The target is a bacterial phosphotriesterase.

Target sequence: MRAAGFRRPGTSSTIAPRISPHAPSGARNHYNSAGGTVMPHVETALGPVDVNDLGMCLMHEHIVVANWSMRQNYTNYYDAEQQIPKAIAALKRAADRGVRSIVDLTPVNLGRDIHTIRRVAEATGVHVIAPTGFYWTEEPQMHGWDAKSLANYMVRDIRDGILDTGIKAGVIKCATDNPGVDAFNKKLLQAAAIAHRETGVPISTHTTVSNTSARDQQIAFAEFGVDLTRVVIGHCGDSTDLDYLQTILDQGSFIGMDRFGLEAYLPTDKRVQTVAQLCAKGFAGQMVISHDSCSFQDFFDQKYIEQFAPNWCYEHVPRDVLPALKAAGVSDRDINTMMVENPKKVFSKIGGY

Starting minibinder: GKEEIRAMTDEELLELMMEIVKMVELTPKEEKMLEMIKEALREGNLGNAYFGHMQFADRIKKKFEGNPEIAEIIQALIEVLKERLEKLM

Backbone model:
Amino acid sequence: MRAAGFRRPGTSSTIAPRISPHAPSGARNHYNSAGGTVMPHVETALGPVDVNDLGMCLMHEHIVVANWSMRQNYTNYYDAEQQIPKAIAALKRAADRGVRSIVDLTPVNLGRDIHTIRRVAEATGVHVIAPTGFYWTEEPQMHGWDAKSLANYMVRDIRDGILDTGIKAGVIKCATDNPGVDAFNKKLLQAAAIAHRETGVPISTHTTVSNTSARDQQIAFAEFGVDLTRVVIGHCGDSTDLDYLQTILDQGSFIGMDRFGLEAYLPTDKRVQTVAQLCAKGFAGQMVISHDSCSFQDFFDQKYIEQFAPNWCYEHVPRDVLPALKAAGVSDRDINTMMVENPKKVFSKIGGY
Amino acid sequence: GKEEIRAMTDEELLELMMEIVKMVELTPKEEKMLEMIKEALREGNLGNAYFGHMQFADRIKKKFEGNPEIAEIIQALIEVLKERLEKLM
């Protein structure tokens, strides 16, 4: 399904007029700046966006995951002429169903492509928050760098911009998986913590339910002085263990119910049940929902994704999951909280500490 | 049990799935899926093989809602395939 010629509500990215002459009219600002009405902004591929304008947000997605060494050396490894139009069409279909923003969480060493991110944001009008940070699998050279050195690259992406584009990262990605929080991965968590504390940009993570890495991340971040309410602990939706999930929630973090469509990891109906049960326990204010889907990725041939996981796409949540949550008894208010207010909360906490 | 399944080679896991599917009728789409898994495994494309096999197994498991013993075997197979896939990633 393609959406050629479609104009989306709320897709205007008017960066310069956001510092608009109407906002400083003088007559409205009788409060000091500490008590004023200045709204937080989050950096996106097309510049800063008022957090009130994020709308329905998919908090854990990817546009392109691709090996940079292969792309640099083999001109047909990633065919941008073929892939960018597909990414645009896929994101337009999600936008037609109400999605207004996504968070791209592609780590630097999984092939973060800021030029493609910008192109897709421009063509679709969807706000795309770009990441900094590193994946859990080590690059050989990273053994020789300490946590502060790695953090400095992240701070550069946040303060100065990615490459020479001026596009600033709005989120810090980090990850732990089957090794758990070992010495190398603890260094990466420390680097993310340093960058987060210096800049105030939130952390969003990868974990596995095959071990306790979600809780172990929280323990490590707390050791490094991170305010856990500024952290989204990812891939928690792969679990149906409510007691375990509550141990994570009790520390104040958001959890990512963020792999909808990966049926073999956990079917959509089971993920819906877990979300509904947590909402009934009063945890809607700490959950975010998405797919962890890619328009392009080089872990698998795309024909295998298309054939075996057709719902692992950006539109599955608004098309199928949100109606299923309603049918399971989740209120419209809780759905709005998870899809709109929680992303706004995550990006509303600004400033280092 | 799951320990026996974890000890199987990738080829033995596929042979187990092939024995299980003899008990049900496959659609043409499902037959194509199975052929794609076989091709990926034959060519050594382990990521495609594991991803495809675990998604296929989940689909087949739904045909065994009335047979919890077989559904549990399929679930263990999915978990082993997931473990192997995660080691590649």
């Amino acid at each position: 399904m393609r959406a050629a010629g479609f104009r989306r509500p709320g897709t205007s990215s008017t960066i310069a007029p956001r510092i608009s002459p109407h906002a400083p009219s003088g007559a409205r600002n009788h409060y000091n700046s500490a008590g004023g009405t200045v709204m937080p902004h989050v950096e996106t591929a097309l510049g800063p966006v008022d957090v009130n304008d994020l709308g329905m947000c998919l908090m854990h997605e990817h546009i392109v995951v691709a090996n940079w060494s292969m792309r640099q050396n083999y001109t047909n490894y990633y065919d941008a002429e073929q892939q960018i139009p597909k990414a645009i069409a896929a994101l337009k279909r999600a936008a037609d169903r109400g999605v207004r923003s996504i968070v791209d969480l592609t780590p630097v060493n999984l092939g973060r492509d800021i030029h493609t991110i910008r192109r897709v944001a421009e063509a679709t009008g969807v706000h795309v928050i770009a990441p900094t940070g590193f994946y859990w699998t080590e690059e050989p050279q990273m053994h020789g760098w300490d946590a502060k050195s790695l953090a400095n690259y992240m701070v550069r992406d946040i303060r100065d911009g990615i490459l020479d584009t001026g596009i600033k990262a709005g989120v810090i990605k980090c990850a732990t998986d089957n090794p758990g929080v070992d010495a190398f991965n603890k260094k990466l968590l420390q680097a993310a913590a340093i960058a987060h504390r210096e800049t105030g940009v939130p952390i969003s993570t990868h974990t596995t339910v095959s071990n306790t890495s979600a809780r172990d991340q929280q323990i490590a971040f707390a050791e490094f002085g991170v305010d856990l309410t500024r952290v989204v602990i990812g891939h928690c939706g792969d679990s149906t263990d409510l007691d375990y999930l509550q141990t994570i929630l009790d520390q104040g973090s958001f959890i990512g119910m963020d792999r909808f469509g990966l049926e073999a990891y956990l079917p959509t109906d089971k993920r819906v049940q877990t979300v509904a049960q947590l909402c009934a326990k009063g945890f809607a204010g700490q959950m975010v929902i998405s797919h962890d889907s890619c328009s392009f990725q080089d872990f698998f041939d795309q024909k295998y994704i298309e054939q075996f996981a057709p719902n692992w796409c950006y539109e599955h949540v608004p098309r199928d999951v949100l109606p299923a949550l309603k049918a399971a008894g989740v209120s419209d208010r809780d759905i709005n909280t998870m899809m709109v207010e929680n992303p706004k909360k995550v990006f509303s906490k600004i400033g280092g500490y | 049990g799951k320990e026996e399944i974890r000890a199987m080679t990738d080829e033995e896991l596929l042979e187990l799935m092939m024995e299980i599917v003899k008990m049900v009728e496959l659609t043409p789409k499902e037959e194509k899926m199975l052929e794609m898994i076989k091709e990926a495994l034959r060519e050594g494309n382990l990521g495609n093989a594991y991803f495809g096999h675990m998604q296929f197994a989940d689909r087949i498991k739904k045909k065994f809602e009335g047979n919890p013993e077989i559904a549990e075997i399929i679930q263990a197979l999915i978990e082993v395939l997931k473990e192997r896939l995660e080691k590649l990633m």

All structures and binding outcomes here are computed predictions, not measurements.

## Trial 1: F51Y

What does one added hydroxyl do on the binder's helix 4? F51Y is predicted to be severely damaging. In the parent, the best design so far, F51 nestles among the target's F300, I305, A309 and W312. Tyrosine leaves no reliable bound arrangement, perhaps because this greasy pocket cannot accommodate a polar tip.

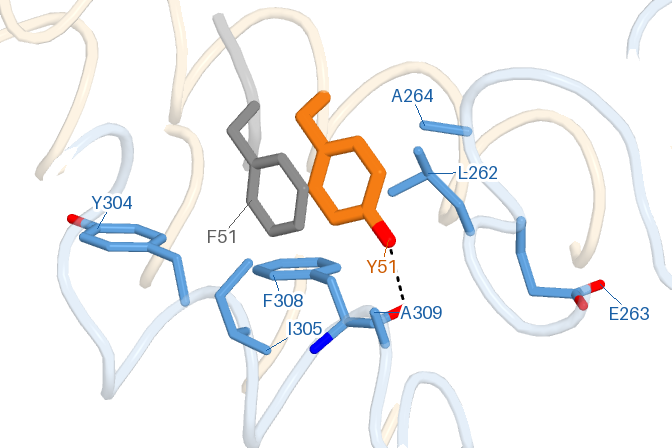
F51Y, with the old side chain gray, the new one orange, and target residues including I305, F308 and A309 blue. The close-ups each come from a single predicted structure, whose polar contacts are dashed; the text goes by what most predictions agree on, which may be fewer bonds.

## Trial 2: M33Y and A40K

How does helix 3 take the larger side chains of M33Y and A40K? Predicted binding is much weaker. Y33 keeps methionine's contacts with target Q307 and F308 and adds a hydrogen bond to Q307's backbone. K40 stays against target Y304 and adds a salt bridge to D301. However, binder M36 loses target K303 and F308, so the new bonds may come at the expense of packing.

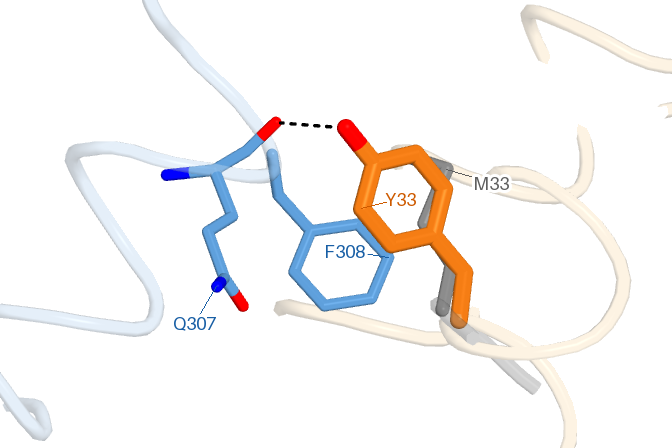
M33Y beside target Q307 and F308.

## Trial 3: E86Q

Does removing a charge from helix 5 matter? E86Q is predicted to be tolerated, with essentially no change, so the parent stays. Glutamine removes a like-charge pairing with target D177 and hydrogen-bonds to target T208, but neither apparently counts for much.

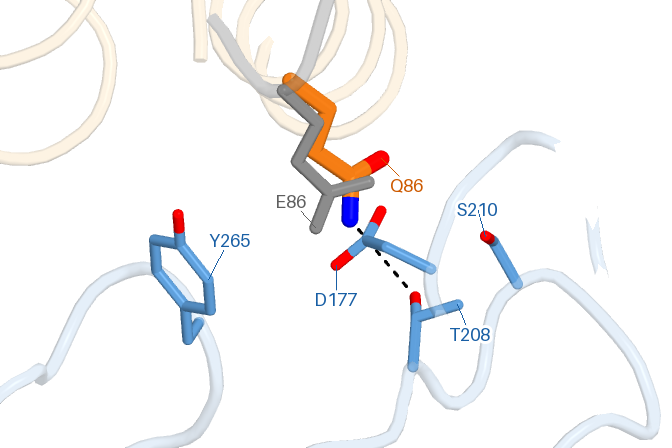
E86Q with target D177, T208, S210 and Y265.

## Trial 4: M54W and K87S

What happens with M54W on helix 4 and K87S on helix 5? The pair brings a large predicted loss. Tryptophan touches target A264 and Y265, as methionine does, but binder Q55 loses its hydrogen bond to A264's backbone, possibly through crowding. Serine also gives up lysine's faint contact with target N178, and the two effects cannot be separated.

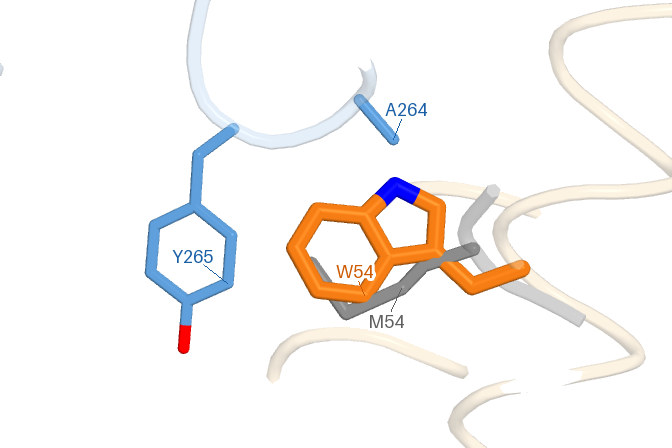
M54W beside target A264 and Y265.

## Trial 5: N48K and Q55S

Can N48K and Q55S replace two amides on helix 4? This variant is less likely to bind, by the model. Position 48 trades its hydrogen bonds to target D301 for a salt bridge, while the short S55 no longer bonds to the target's A264 backbone. Binder M36 and A40 also lose some of their hold on the target helix around Y304.

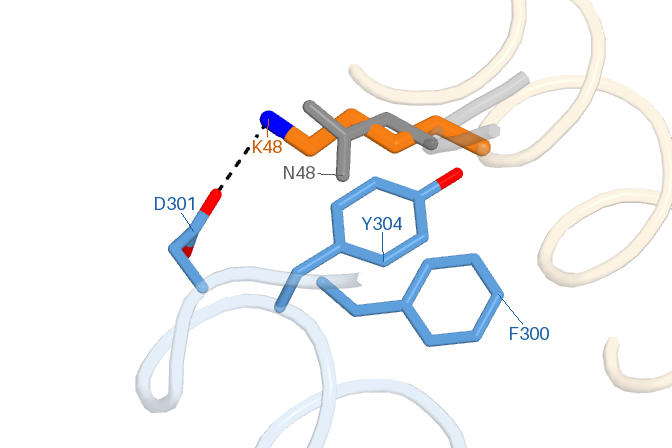
N48K with target F300, D301 and Y304.

## Trial 6: N48D and F51T

What about N48D and F51T on the same helix? Predicted binding is far weaker, and the binder cannot be placed with confidence. Aspartate would put a negative charge where asparagine bonds to the target's acidic D301, and threonine would underfill the pocket around F51. Either could be responsible.

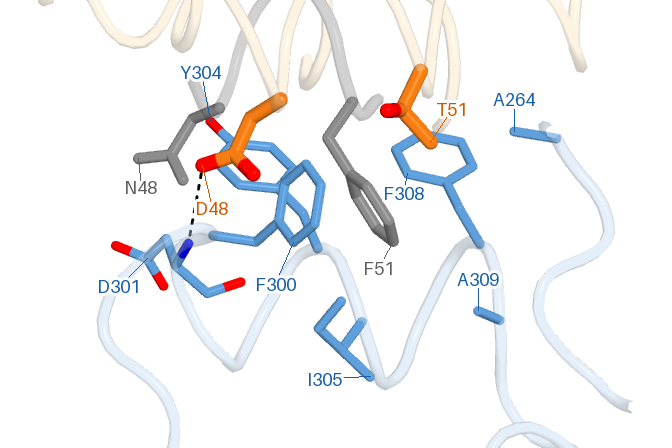
F51T and N48D with target residues including F300, D301 and I305.

## Trial 7: R42E and G47L

How do R42E on helix 3 and G47L on helix 4 fare? Together they are predicted to be advantageous, and both enter the parent. Glycine only grazes target F300, whereas leucine rests against both F299 and F300. Position 42 makes no lasting target contact either way. Covering the aromatic rings is the likelier explanation, though neither mutation is tested alone.

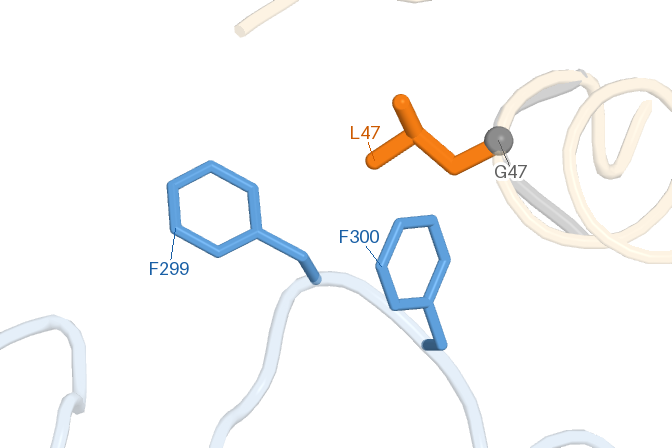
G47L beside target F299 and F300.

## Trial 8: L47Y and D58K

What if helix 4 gains a ring through L47Y and reverses a charge through D58K? The result is a large predicted loss. Tyrosine keeps leucine's target partners, F299 and F300, and lysine removes a like-charge pairing with target E263 while touching E263 and A264. These contacts do not explain the loss.

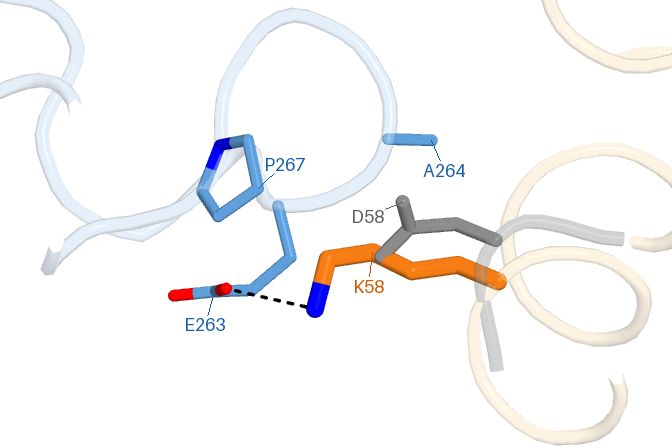
D58K with target E263, A264 and P267.

## Trial 9: N48L and G52Y

Does helix 4 have room for N48L and G52Y? The variant is far less likely to bind, by the model, and yields no trustworthy complex. Leucine cannot make asparagine's hydrogen bonds to target D301. G52 lies just within reach of target F308, so a tyrosine there may collide with it.

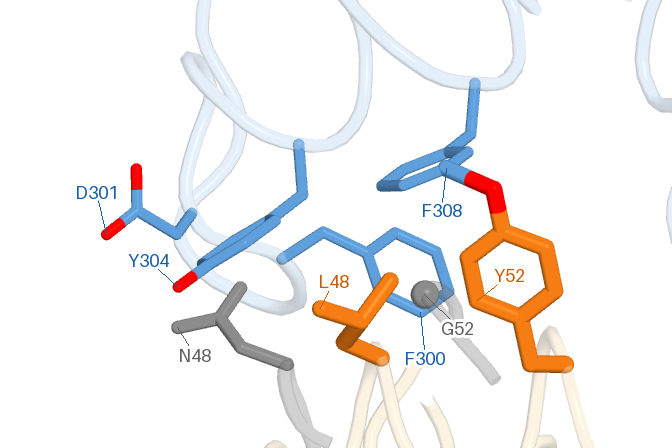
N48L and G52Y with target F300, D301, Y304 and F308.

## Trial 10: E86I

How does a hydrophobic side chain suit position 86 on helix 5? E86I is predicted to be very damaging. Isoleucine removes the negative charge near target D177 but only brushes N178 and Y265. Meanwhile, binder F51 loses target W312, and binder M54 loses Y265. Since glutamine is tolerated here, the trouble is probably isoleucine's branched, nonpolar character rather than the missing charge.

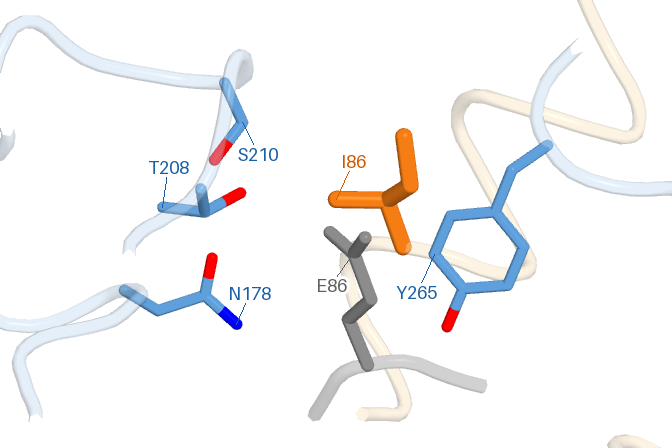
E86I with target N178, T208, S210 and Y265.

## Trial 11: L85S

What does L85S do next door? It makes predicted binding much weaker. Leucine lies against target F300, while the small, polar serine leaves that ring and only skims Y265. Lost hydrophobic packing is the likely cost, despite a new hydrogen bond from binder K82 to the target's Y265 backbone.

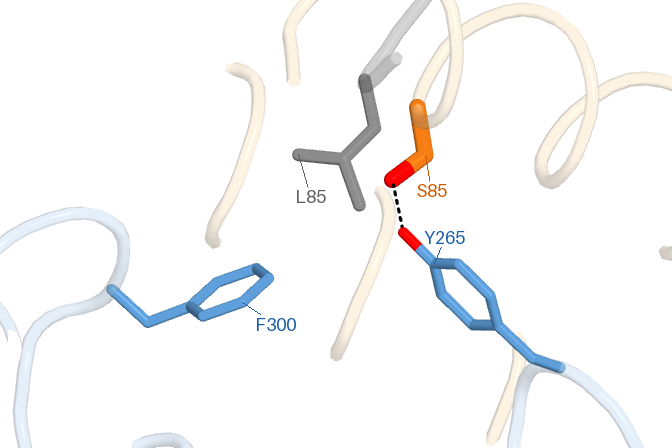
L85S with target Y265 and F300.

## Trial 12: L47G and Q55L

What follows when L47G restores glycine to helix 4 alongside Q55L? Predicted binding is far weaker. Position 47 gives up nearly all contact with target F299 and F300. L55 touches target E263, A264 and F308 but cannot make glutamine's hydrogen bond to the A264 backbone. Both losses plausibly contribute.

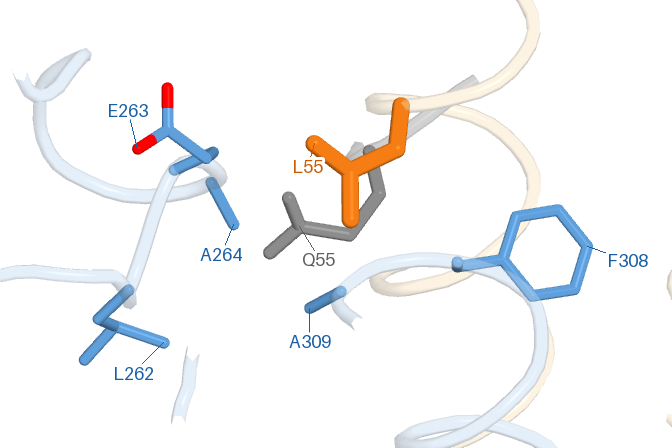
Q55L with target residues including E263, A264 and F308.

## Trial 13: D58A

What does trimming a helix 4 aspartate do? D58A gives a predicted gain and joins the parent. Aspartate sits near the similarly charged target E263, whereas alanine fits against E263 and A264. Binder K62 now forms a salt bridge with E263, and binder I78 reaches A264. Relieving repulsion with a small side chain may let this target loop settle closer.

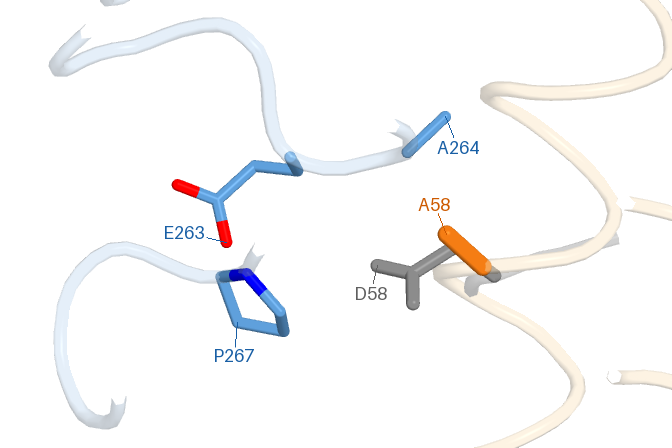
D58A with target E263, A264 and P267.

## Trial 14: M54L

Can leucine stand in for methionine on helix 4? With M54L, predicted binding is weaker. Leucine still meets target A264 and Y265, but binder K62 loses its salt bridge, and binder I78 and F56 lose target A264 and F308, respectively. Methionine's flexible, unbranched chain may allow a better fit for its neighbors.

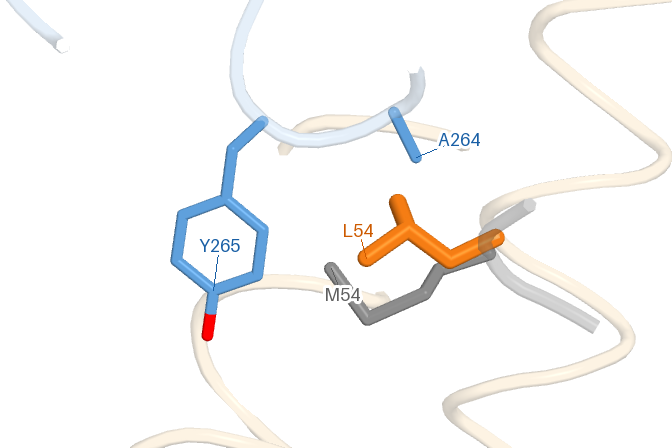
M54L beside target A264 and Y265.

## Trial 15: Q55E

How does helix 4 handle a new negative charge? Q55E makes predicted binding stronger and is carried forward. Glutamine hydrogen-bonds to the target backbone at A264, while glutamate bonds to it at both E263 and A264 and stays against F308. A carboxylate can accept bonds from neighboring backbone NH groups, which may outweigh the nearby charge of E263.

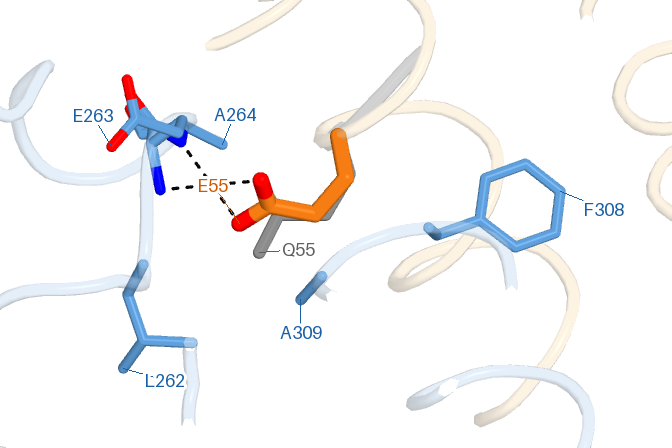
Q55E with target residues including E263, A264 and F308.

## Trial 16: F56L

Does position 56 on helix 4 need its ring? F56L is predicted to be highly damaging, so the parent stays. Phenylalanine presses against target F308, which leucine hardly reaches, and binder E55 loses its packing against target E263. The broad aromatic surface seems to matter.

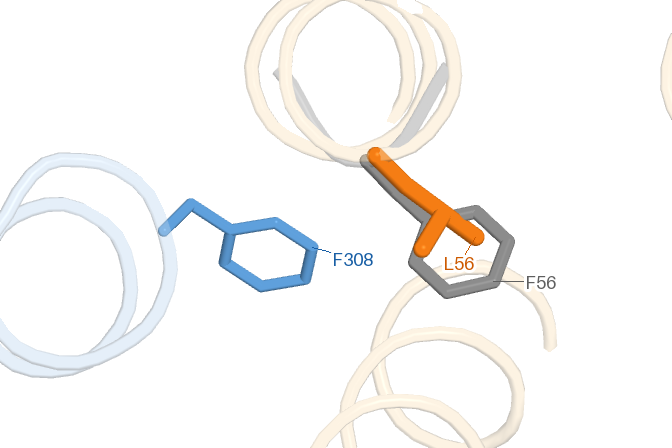
F56L beside target F308.

## What this target wants

The best design carries R42E, G47L, Q55E and D58A, and its predicted binding is far stronger than the starting design's, with a confidently modelled interface.

Final sequence: GKEEIRAMTDEELLELMMEIVKMVELTPKEEKMLEMIKEALEEGNLLNAYFGHMEFAARIKKKFEGNPEIAEIIQALIEVLKERLEKLM

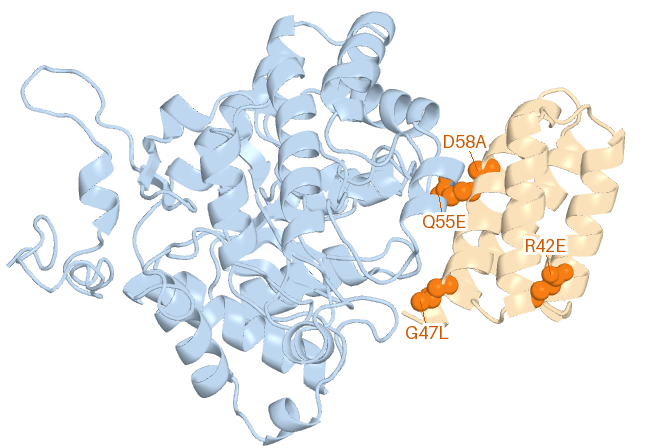
The final complex, with the target pale blue, the binder pale orange, and side chains that differ from the start as orange spheres.

The predictions favor a binder that covers the target's aromatic residues with well-fitted hydrophobic side chains. Binder F51 fills the pocket lined by target F300, I305, A309 and W312, and binder F56 meets target F308. The binder's L47, L85 and M89 cover the target's F299–F300 patch, while helix 3 lies along target Y304 and F308.

Around that core, they favor specific polar partners: asparagine at binder position 48 for target D301, and glutamate at 55 for the target's E263–A264 backbone. Beside that loop, the binder does best with flexible methionine at 54 and small, neutral alanine at 58, with K62 supplying the salt bridge. Position 86 accepts either glutamate or glutamine.

The predictions argue against a hydroxyl on binder F51, leucine at 54 or 56, aspartate at 58, serine at 85 and isoleucine at 86. Replacing N48 or adding bulk at 33, 40 or 52 also looks unfavorable, though that evidence comes only from paired mutations.